The target is YbeY, an endoribonuclease from Pseudomonadota. The site lies mostly on its strands, where aromatic side chains sit alongside polar and charged ones, and extends onto a helix and nearby loops. The binder is a nanobody, numbered sequentially along its chain rather than by an antibody scheme.

Target sequence: MALNSLSLSLQFGKFPDAALHRAALPRHSVARWIRHALQSDAEITVRIVGAEEGQALNRDYRAKDYATNVLTFDYTQAPYVTADLVLCAPVVAKEAQDNQKTLQAHYAHLLVHGTLHAQGYDHETGEEDAEEMEALEIEILAGLGFDNPYR

Starting nanobody: QVQLVESGGGLVQAGGSLRLSCAASRRTDGIYAMAWFRQAPGKEREFVAKIFLSEEFTTYGDSVKGRFTISRDNAEYLVYLQMDSLKPEDTAVYYCAAMAFLNIGGRWVPDLYWGQGTQVTVSS

Modelled complex:
Amino acid sequence: MALNSLSLSLQFGKFPDAALHRAALPRHSVARWIRHALQSDAEITVRIVGAEEGQALNRDYRAKDYATNVLTFDYTQAPYVTADLVLCAPVVAKEAQDNQKTLQAHYAHLLVHGTLHAQGYDHETGEEDAEEMEALEIEILAGLGFDNPYR
Amino acid sequence: QVQLVESGGGLVQAGGSLRLSCAASRRTDGIYAMAWFRQAPGKEREFVAKIFLSEEFTTYGDSVKGRFTISRDNAEYLVYLQMDSLKPEDTAVYYCAAMAFLNIGGRWVPDLYWGQGTQVTVSS
């Protein structure tokens, strides 16, 4: 199995708890999580934003994708994926707390999810597509040492 | 809808410089990012540079880092690509892209627009 190349840009906006989120998102971990979900070479920008920027980007924080606050912006598809993954830090933290997950585990799930979506997986076109994508997410996350996020 | 108009392409000698411009139409609100891609004959479209408009963060493709600079005008959605130290392998059609988002019924939907492209030719 050939290793896919990843060019990762990890960016944090200005917000009160940024240090907590940076600690959950070491660059090497984020790269590893994304690479486990890649099937092609990719240029991925991950942006972690606060409530003000998140609100400007998504007034209903319930993005169509997975009903969480990961916004996926696809520019190109295979064989060279270019995409942005934007996550609203306070919403991610609240979701992690509400679901009794660590912040890191929830970020890993959302980044795997967003990476799959950037490659053309879509859980909103039907139940069969959603089940296929979720099964792949579970498999990838298990290989990374994370629990099934759908239980 | 967003319409994008590129300009500034042309013929330039290796080692030279060229500045591309991209103007987005005034019909759009909520452009999140603007980017440049390029495509040489027989090759896939390659990422060149991107600028996020809310905080002006930039990212660059590895092949152009240190030589190309993306920037924007304070006036609206006008973005530039300054290309310095040009090489023959920079020859391509350069495309402007705009990533917008639309609020449809309380949901955000990504919406990607491409320009028609402008030719850049770098002679040896």

At the start, the nanobody's CDR3 and framework cover the target's Phe73 and Tyr75, while its CDR2 meets the target's Thr45, Arg47, Glu53 and Asp84. Each trial makes substitutions in the parent sequence, the best nanobody so far. All structures and changes in binding here come from computation, not measurement.

Does Phe101Val, in CDR3, weaken or strengthen binding to the target? It is predicted to strengthen it. Phenylalanine lies against the target's Leu57 and Phe73, whereas valine keeps only Phe73. A compact hydrophobic group may fit more comfortably beside that ring. Val101 enters the parent sequence.

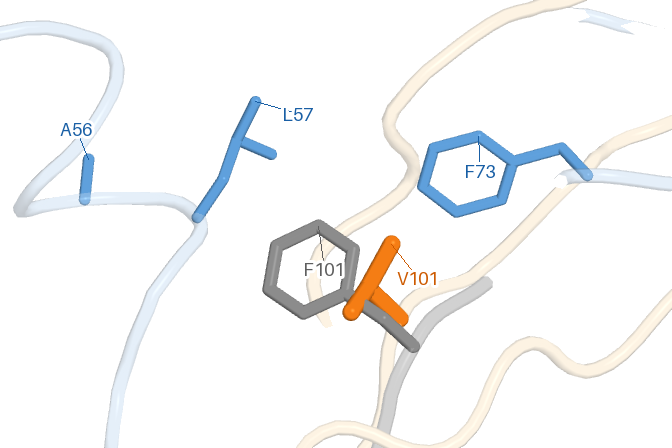
Phe101Val near the target's Ala56, Leu57 and Phe73, with the old side chain gray, the new one orange and target residues blue. These views use one predicted model apiece and draw its polar contacts as dashes; the text goes by what most predictions agree on, which may be fewer bonds.

What impact do Trp108Leu, Pro110Gly and Asp111Lys, all in CDR3, have on binding strength? Predicted strength falls sharply. In the parent sequence, Trp108 touches the target's Leu57 and Asn58, Pro110 rests on its Phe73, and Asp111 has no stable partner. The variant cannot be placed reliably on the target, so there are no new contacts to read, and no single substitution can be blamed.

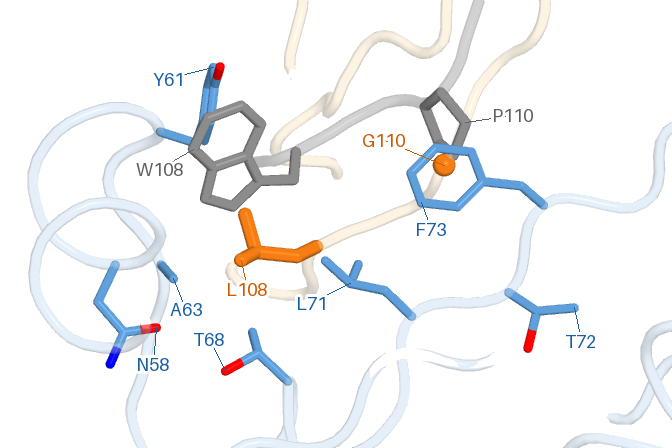
Trp108Leu and Pro110Gly, with the target's Asn58, Tyr61, Leu71 and Phe73.

Do Ala33Val in CDR1 and Trp108Leu and Leu112Val in CDR3 improve recognition of the target? Yes, modelled recognition improves. Ala33 only grazes the target's Tyr75, while Val33 packs against its Phe73. Leu108 keeps tryptophan's partners on the target, Leu57 and Asn58, and adds Tyr61 and Leu71. Val112 stays on the target's Tyr75. Elsewhere, the binder's Glu55 gains a salt bridge to the target's Arg47. Better hydrophobic fit is a plausible cause, though the credit cannot be divided. All three are carried forward.

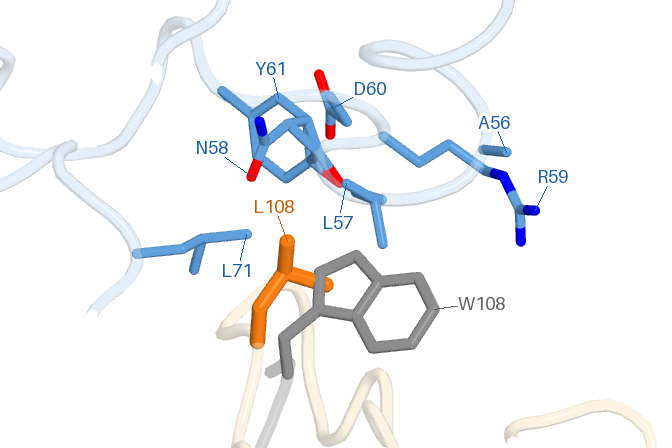
Trp108Leu among the target's Leu57, Asn58, Tyr61 and Leu71.

What does Phe52Tyr, in CDR2, do to the strength of the complex? It weakens the predicted complex greatly. Phenylalanine packs against the target's Gln11, Thr45, Arg47 and Asp84. Tyrosine gains a hydrogen bond to Asp84 but leaves Thr45, and the binder's Lys50 no longer packs against that aspartate. In this setting, the new bond apparently does not repay the disturbed packing. Phe52 stays.

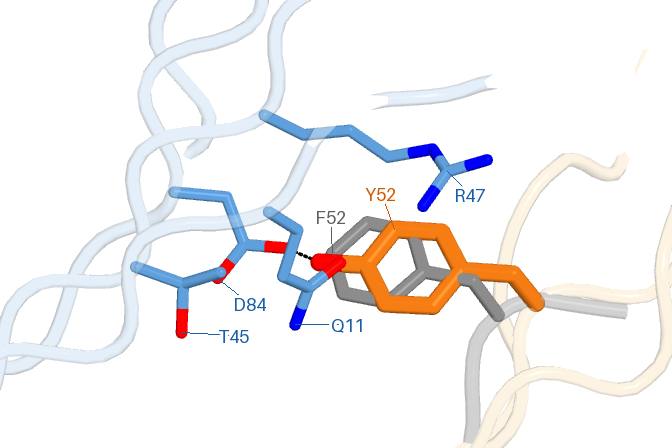
Phe52Tyr beside the target's Gln11, Thr45, Arg47 and Asp84.

What does Met99Ala, in CDR3, do to binding? It strengthens binding in the prediction. Alanine touches the target's Phe73 and Tyr75 just as methionine does, but its neighbours gain contacts: the binder's Ala97, Pro110 and Val112 now reach the target's Tyr75, Leu71 and Phe73, respectively. Removing bulk seems to let the loop settle onto the strand. Ala99 is carried forward.

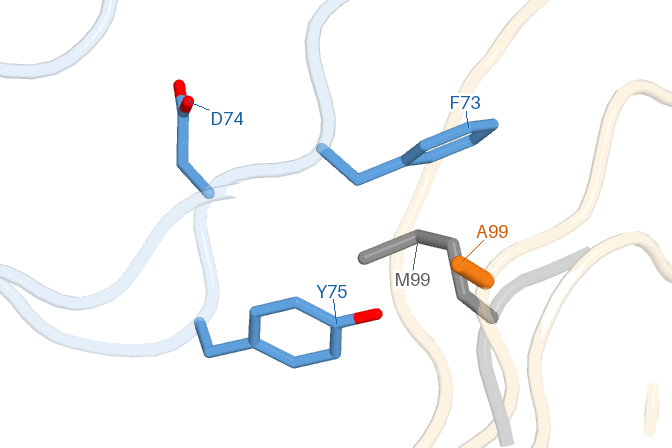
Met99Ala with the target's Phe73, Asp74 and Tyr75.

Should Gly30Thr in CDR1 and Pro110Gly in CDR3 go into an affinity-maturation round? No, together they are predicted to undermine binding badly. Gly30 has no lasting contact, whereas Pro110 lies on the target's Leu71 and Phe73. No dependable binding arrangement emerges for the variant. Glycine removes both proline's packing surface and its backbone restraint, which may matter here.

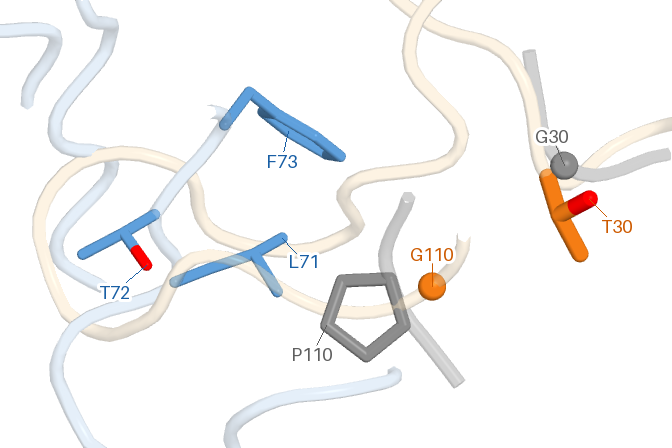
Pro110Gly and Gly30Thr, overlaid on the parent's pose, with the target's Leu71, Thr72 and Phe73.

Does Gly30Thr alone weaken or strengthen binding? Neither, as predicted binding is steady. Threonine, like glycine, makes no consistent contact with the target. This points to Pro110Gly, alone or in that pairing, as the source of the previous loss. The parent sequence is unchanged.

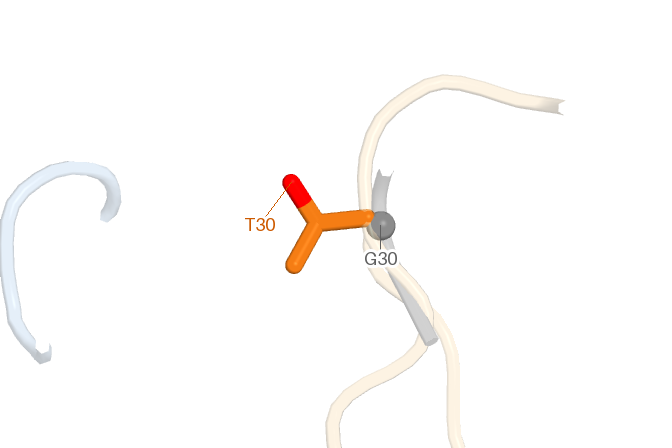
Gly30Thr, with no target residue close enough to draw.

What is the impact of Ala99Gly on binding strength? Computed strength is essentially unaffected. Alanine touches the target's Phe73 and Tyr75, while glycine only brushes Phe73, and the binder's Val33 picks up contact with that ring. Leaving room at this position may matter more than supplying contacts. Ala99 is retained.

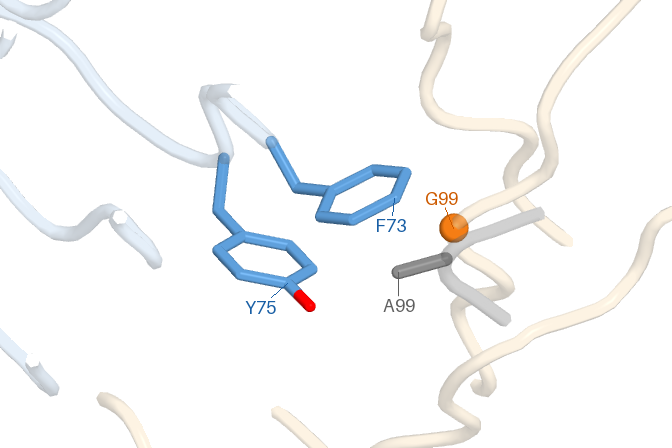
Ala99Gly next to the target's Phe73 and Tyr75.

Does combining Phe52Tyr with Ile104Arg and Pro110Gly, both in CDR3, improve recognition? No, predicted recognition is about the same. Tyr52 hydrogen-bonds to the target's Asp84 and keeps Arg47, but loses Gln11 and Thr45. Gly110 only skims the strand that proline packs against, and neither residue at 104 holds on to the target. The contacts do not explain why two substitutions seen in large losses are tolerated here, so their cost evidently depends on context. None is kept.

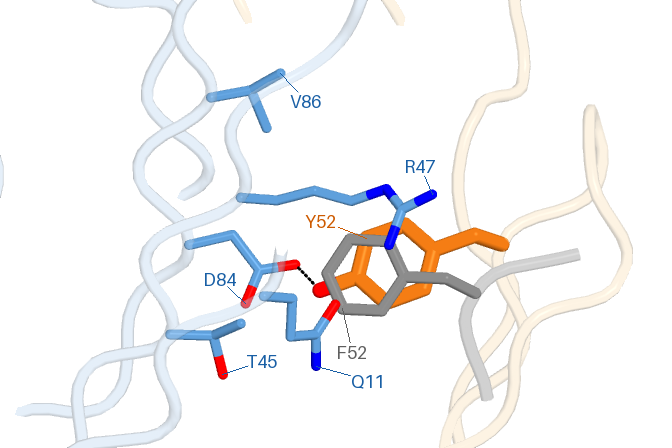
Phe52Tyr with the target's Gln11, Thr45, Arg47, Asp84 and Val86.

What do Glu55Tyr and Phe57Met in CDR2, with Ala100Val in CDR3, do to the strength of the complex? Nothing notable, by prediction. Glu55 touches the target's Gly13 and Lys14, hydrogen-bonds to the Lys14 backbone and pairs with Arg47, but sits near the like-charged Glu53. Tyrosine gives up those interactions and simply packs against Glu53, so relief from repulsion may offset the losses. Met57 keeps the target's Gln11 but loses Arg47, and position 100 hardly reaches its Phe73 either way. The parent sequence stands.

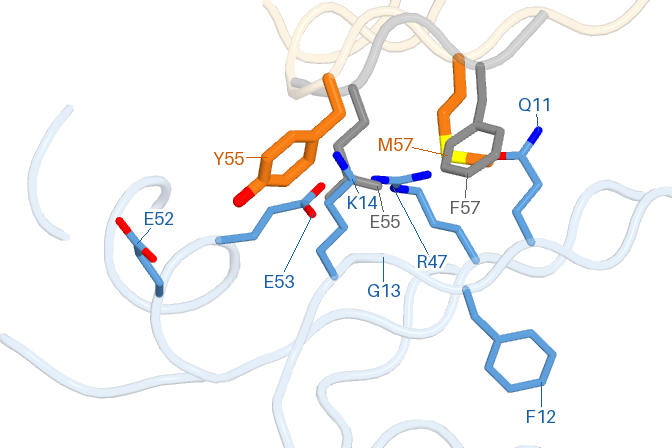
Glu55Tyr and Phe57Met near the target's Gln11, Gly13, Lys14, Arg47 and Glu53.

What does Ala99Leu do to binding? It weakens predicted binding severely. Leucine still touches the target's Phe73 and Tyr75, but the binder's Ala97, Pro110 and Val112 lose the very contacts they gained when methionine became alanine. A bulky side chain here appears to prop the loop away from the target. Alanine stays.

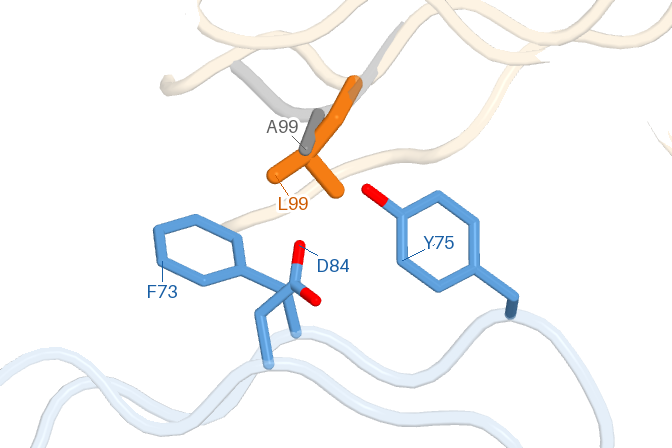
Ala99Leu with the target's Phe73, Tyr75 and Asp84.

Do Asp29Gly and Gly30Thr, in CDR1, belong in an affinity-maturation round? They are optional, since modelled binding seems unaffected. Neither position engages the target steadily before or after, which probably explains why removing a charge and adding a small side chain count for little. They are not adopted.

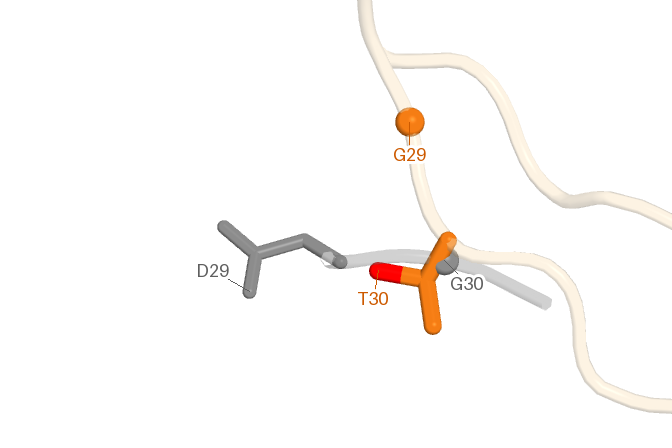
Asp29Gly and Gly30Thr, with no target residue near enough to show.

Do Gly30Thr and Ala100Val weaken or strengthen binding? Neither, for the prediction holds level. Position 30 remains without a partner, and valine at 100, like alanine, sits at the fringe of the target's Phe73. Its extra hydrophobic surface seems to find little to cover, and the parent sequence carries on.

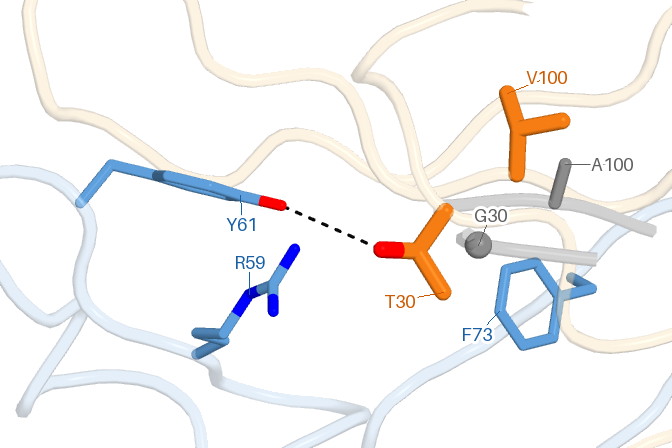
Ala100Val and Gly30Thr, with the target's Arg59, Tyr61 and Phe73.

How do Ser54Gln and Phe57Glu in CDR2, together with Ala99Leu, affect binding strength? Computed strength drops steeply. Gln54 stays against the target's Glu53 but lacks serine's hydrogen bond to it, and Glu57 keeps the target's Gln11 while losing Arg47. Leu99 again touches the target's Phe73 and Tyr75, and the same neighbouring CDR3 contacts vanish. Since Ala99Leu causes a large loss by itself, it is the likeliest cause, and the other two cannot be judged. All are set aside.

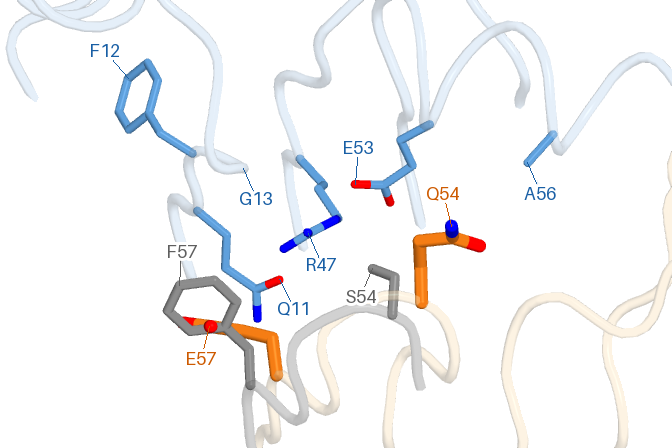
Phe57Glu and Ser54Gln near the target's Gln11, Arg47, Glu53 and Ala56.

Do Glu55Gln and Phe57Glu improve recognition of the target? Yes, recognition is predicted to improve. Gln55 preserves glutamate's packing on the target's Gly13 and Lys14 and its hydrogen bond to the Lys14 backbone. It gives up the salt bridge to Arg47, but no longer sets a negative charge beside Glu53. Glu57 touches the target's Gln11 without phenylalanine's Arg47 contact, and the binder's Thr59 gains a hydrogen bond to Gln11. Easing repulsion while keeping the backbone bond may be the benefit, though neither substitution is tested alone. Both join the parent sequence.

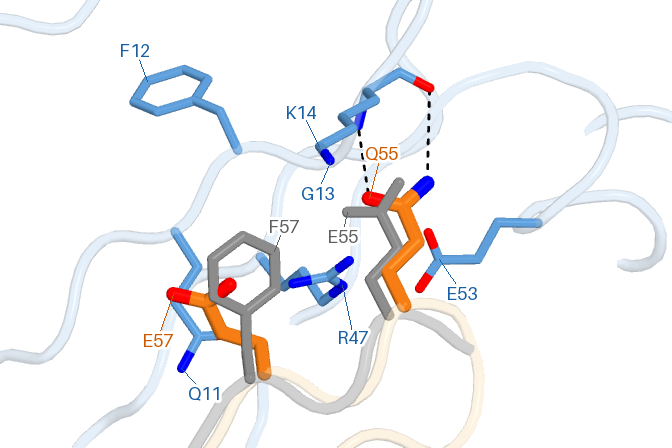
Glu55Gln and Phe57Glu with the target's Gln11, Gly13, Lys14, Arg47 and Glu53.

What does Ser54Ile do to the strength of the complex? Its predicted strength hardly moves. Serine, which in this parent sequence no longer hydrogen-bonds to the target's Glu53, simply rests against it, and isoleucine does likewise. A charged neighbour probably offers a hydrophobic side chain little reward. Ser54 remains.

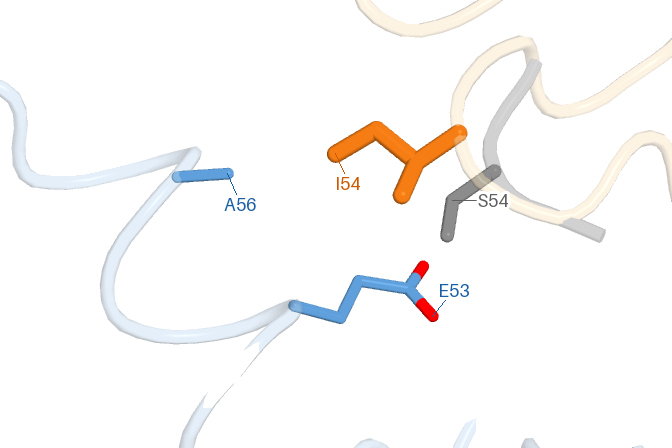
Ser54Ile beside the target's Glu53 and Ala56.

What do Ser54Tyr and Glu57Met do to binding? Nothing notable, as computed binding holds steady. Tyr54 extends serine's contact with the target's Glu53 to Glu52, and Met57 takes glutamate's place against its Gln11. The binder's Gln55 slips off the target's Gly13. The result suggests that a negative charge at 57 is not essential. Neither substitution is taken up.

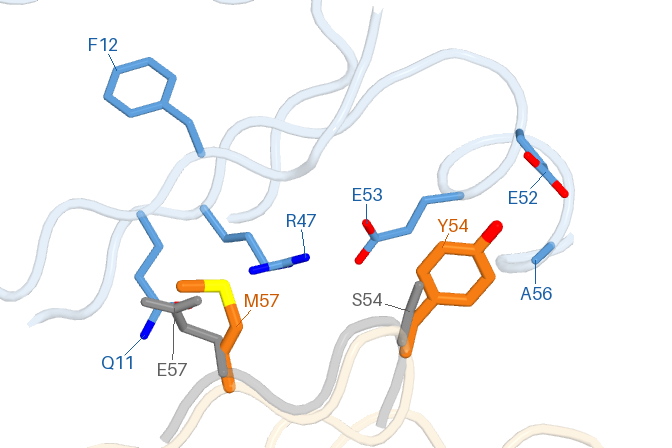
Ser54Tyr and Glu57Met near the target's Gln11, Arg47, Glu52 and Glu53.

Should Val33Ala, Phe52Tyr and Asp111Lys go into an affinity-maturation round? No, they are expected to undermine binding. Ala33 loses valine's light touch on the target's Tyr75 and Asp84, and position 111 only grazes its Phe73 with either charge. Tyr52 hydrogen-bonds to the target's Gln11 and keeps Arg47, but leaves Thr45 and Asp84, while the binder's Lys50 loses its hydrogen bond to Thr45. Disruption around position 52 may contribute, although this trial does not isolate it. The parent sequence is kept.

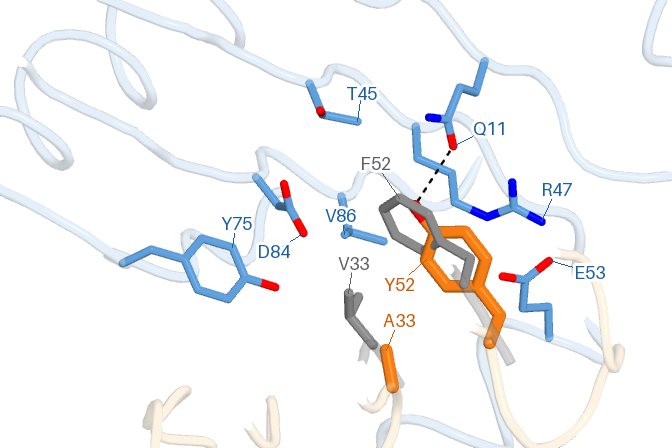
Phe52Tyr and Val33Ala with the target's Gln11, Thr45, Arg47, Tyr75 and Asp84.

The best design therefore carries Ala33Val, Glu55Gln, Phe57Glu, Met99Ala, Phe101Val, Trp108Leu and Leu112Val. It is predicted to bind far better than the starting nanobody, with a confidently modelled interface.

Final nanobody: QVQLVESGGGLVQAGGSLRLSCAASRRTDGIYVMAWFRQAPGKEREFVAKIFLSQEETTYGDSVKGRFTISRDNAEYLVYLQMDSLKPEDTAVYYCAAAAVLNIGGRLVPDVYWGQGTQVTVSS

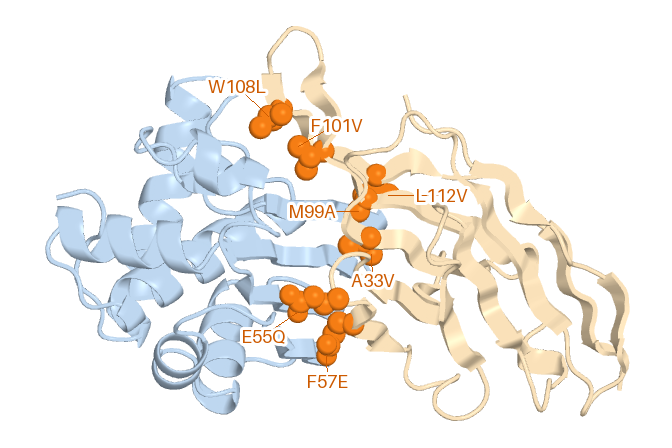
The whole final complex, with the target pale blue, the binder pale orange and side chains that differ from the start as orange spheres.

Against this target, the predictions favor compact hydrophobic side chains over its Leu71, Phe73 and Tyr75. The binder supplies these through Ala97, Ala99, Val101, Pro110 and Val112, with Leu108 on the adjacent helix. Position 99 does best small, as alanine or glycine, and proline is the safer choice at 110. The binder's aromatic Tyr32, Phe37, Phe47 and Trp114 extend the packing, though they are never varied.

On the polar side, the favored arrangement has the binder's Lys50 bonding to the target's Thr45 and Asp84, phenylalanine at 52 lying across its Gln11, Thr45, Arg47 and Asp84, and neutral glutamine at 55 reaching its Lys14 backbone. Binder positions 29, 30, 54 and 100 show little preference among the residues tried. The predictions argue against bulk at 99, against tyrosine at 52 and glycine at 110 in most combinations tried, and, more tentatively, against a negative charge next to the target's Glu53.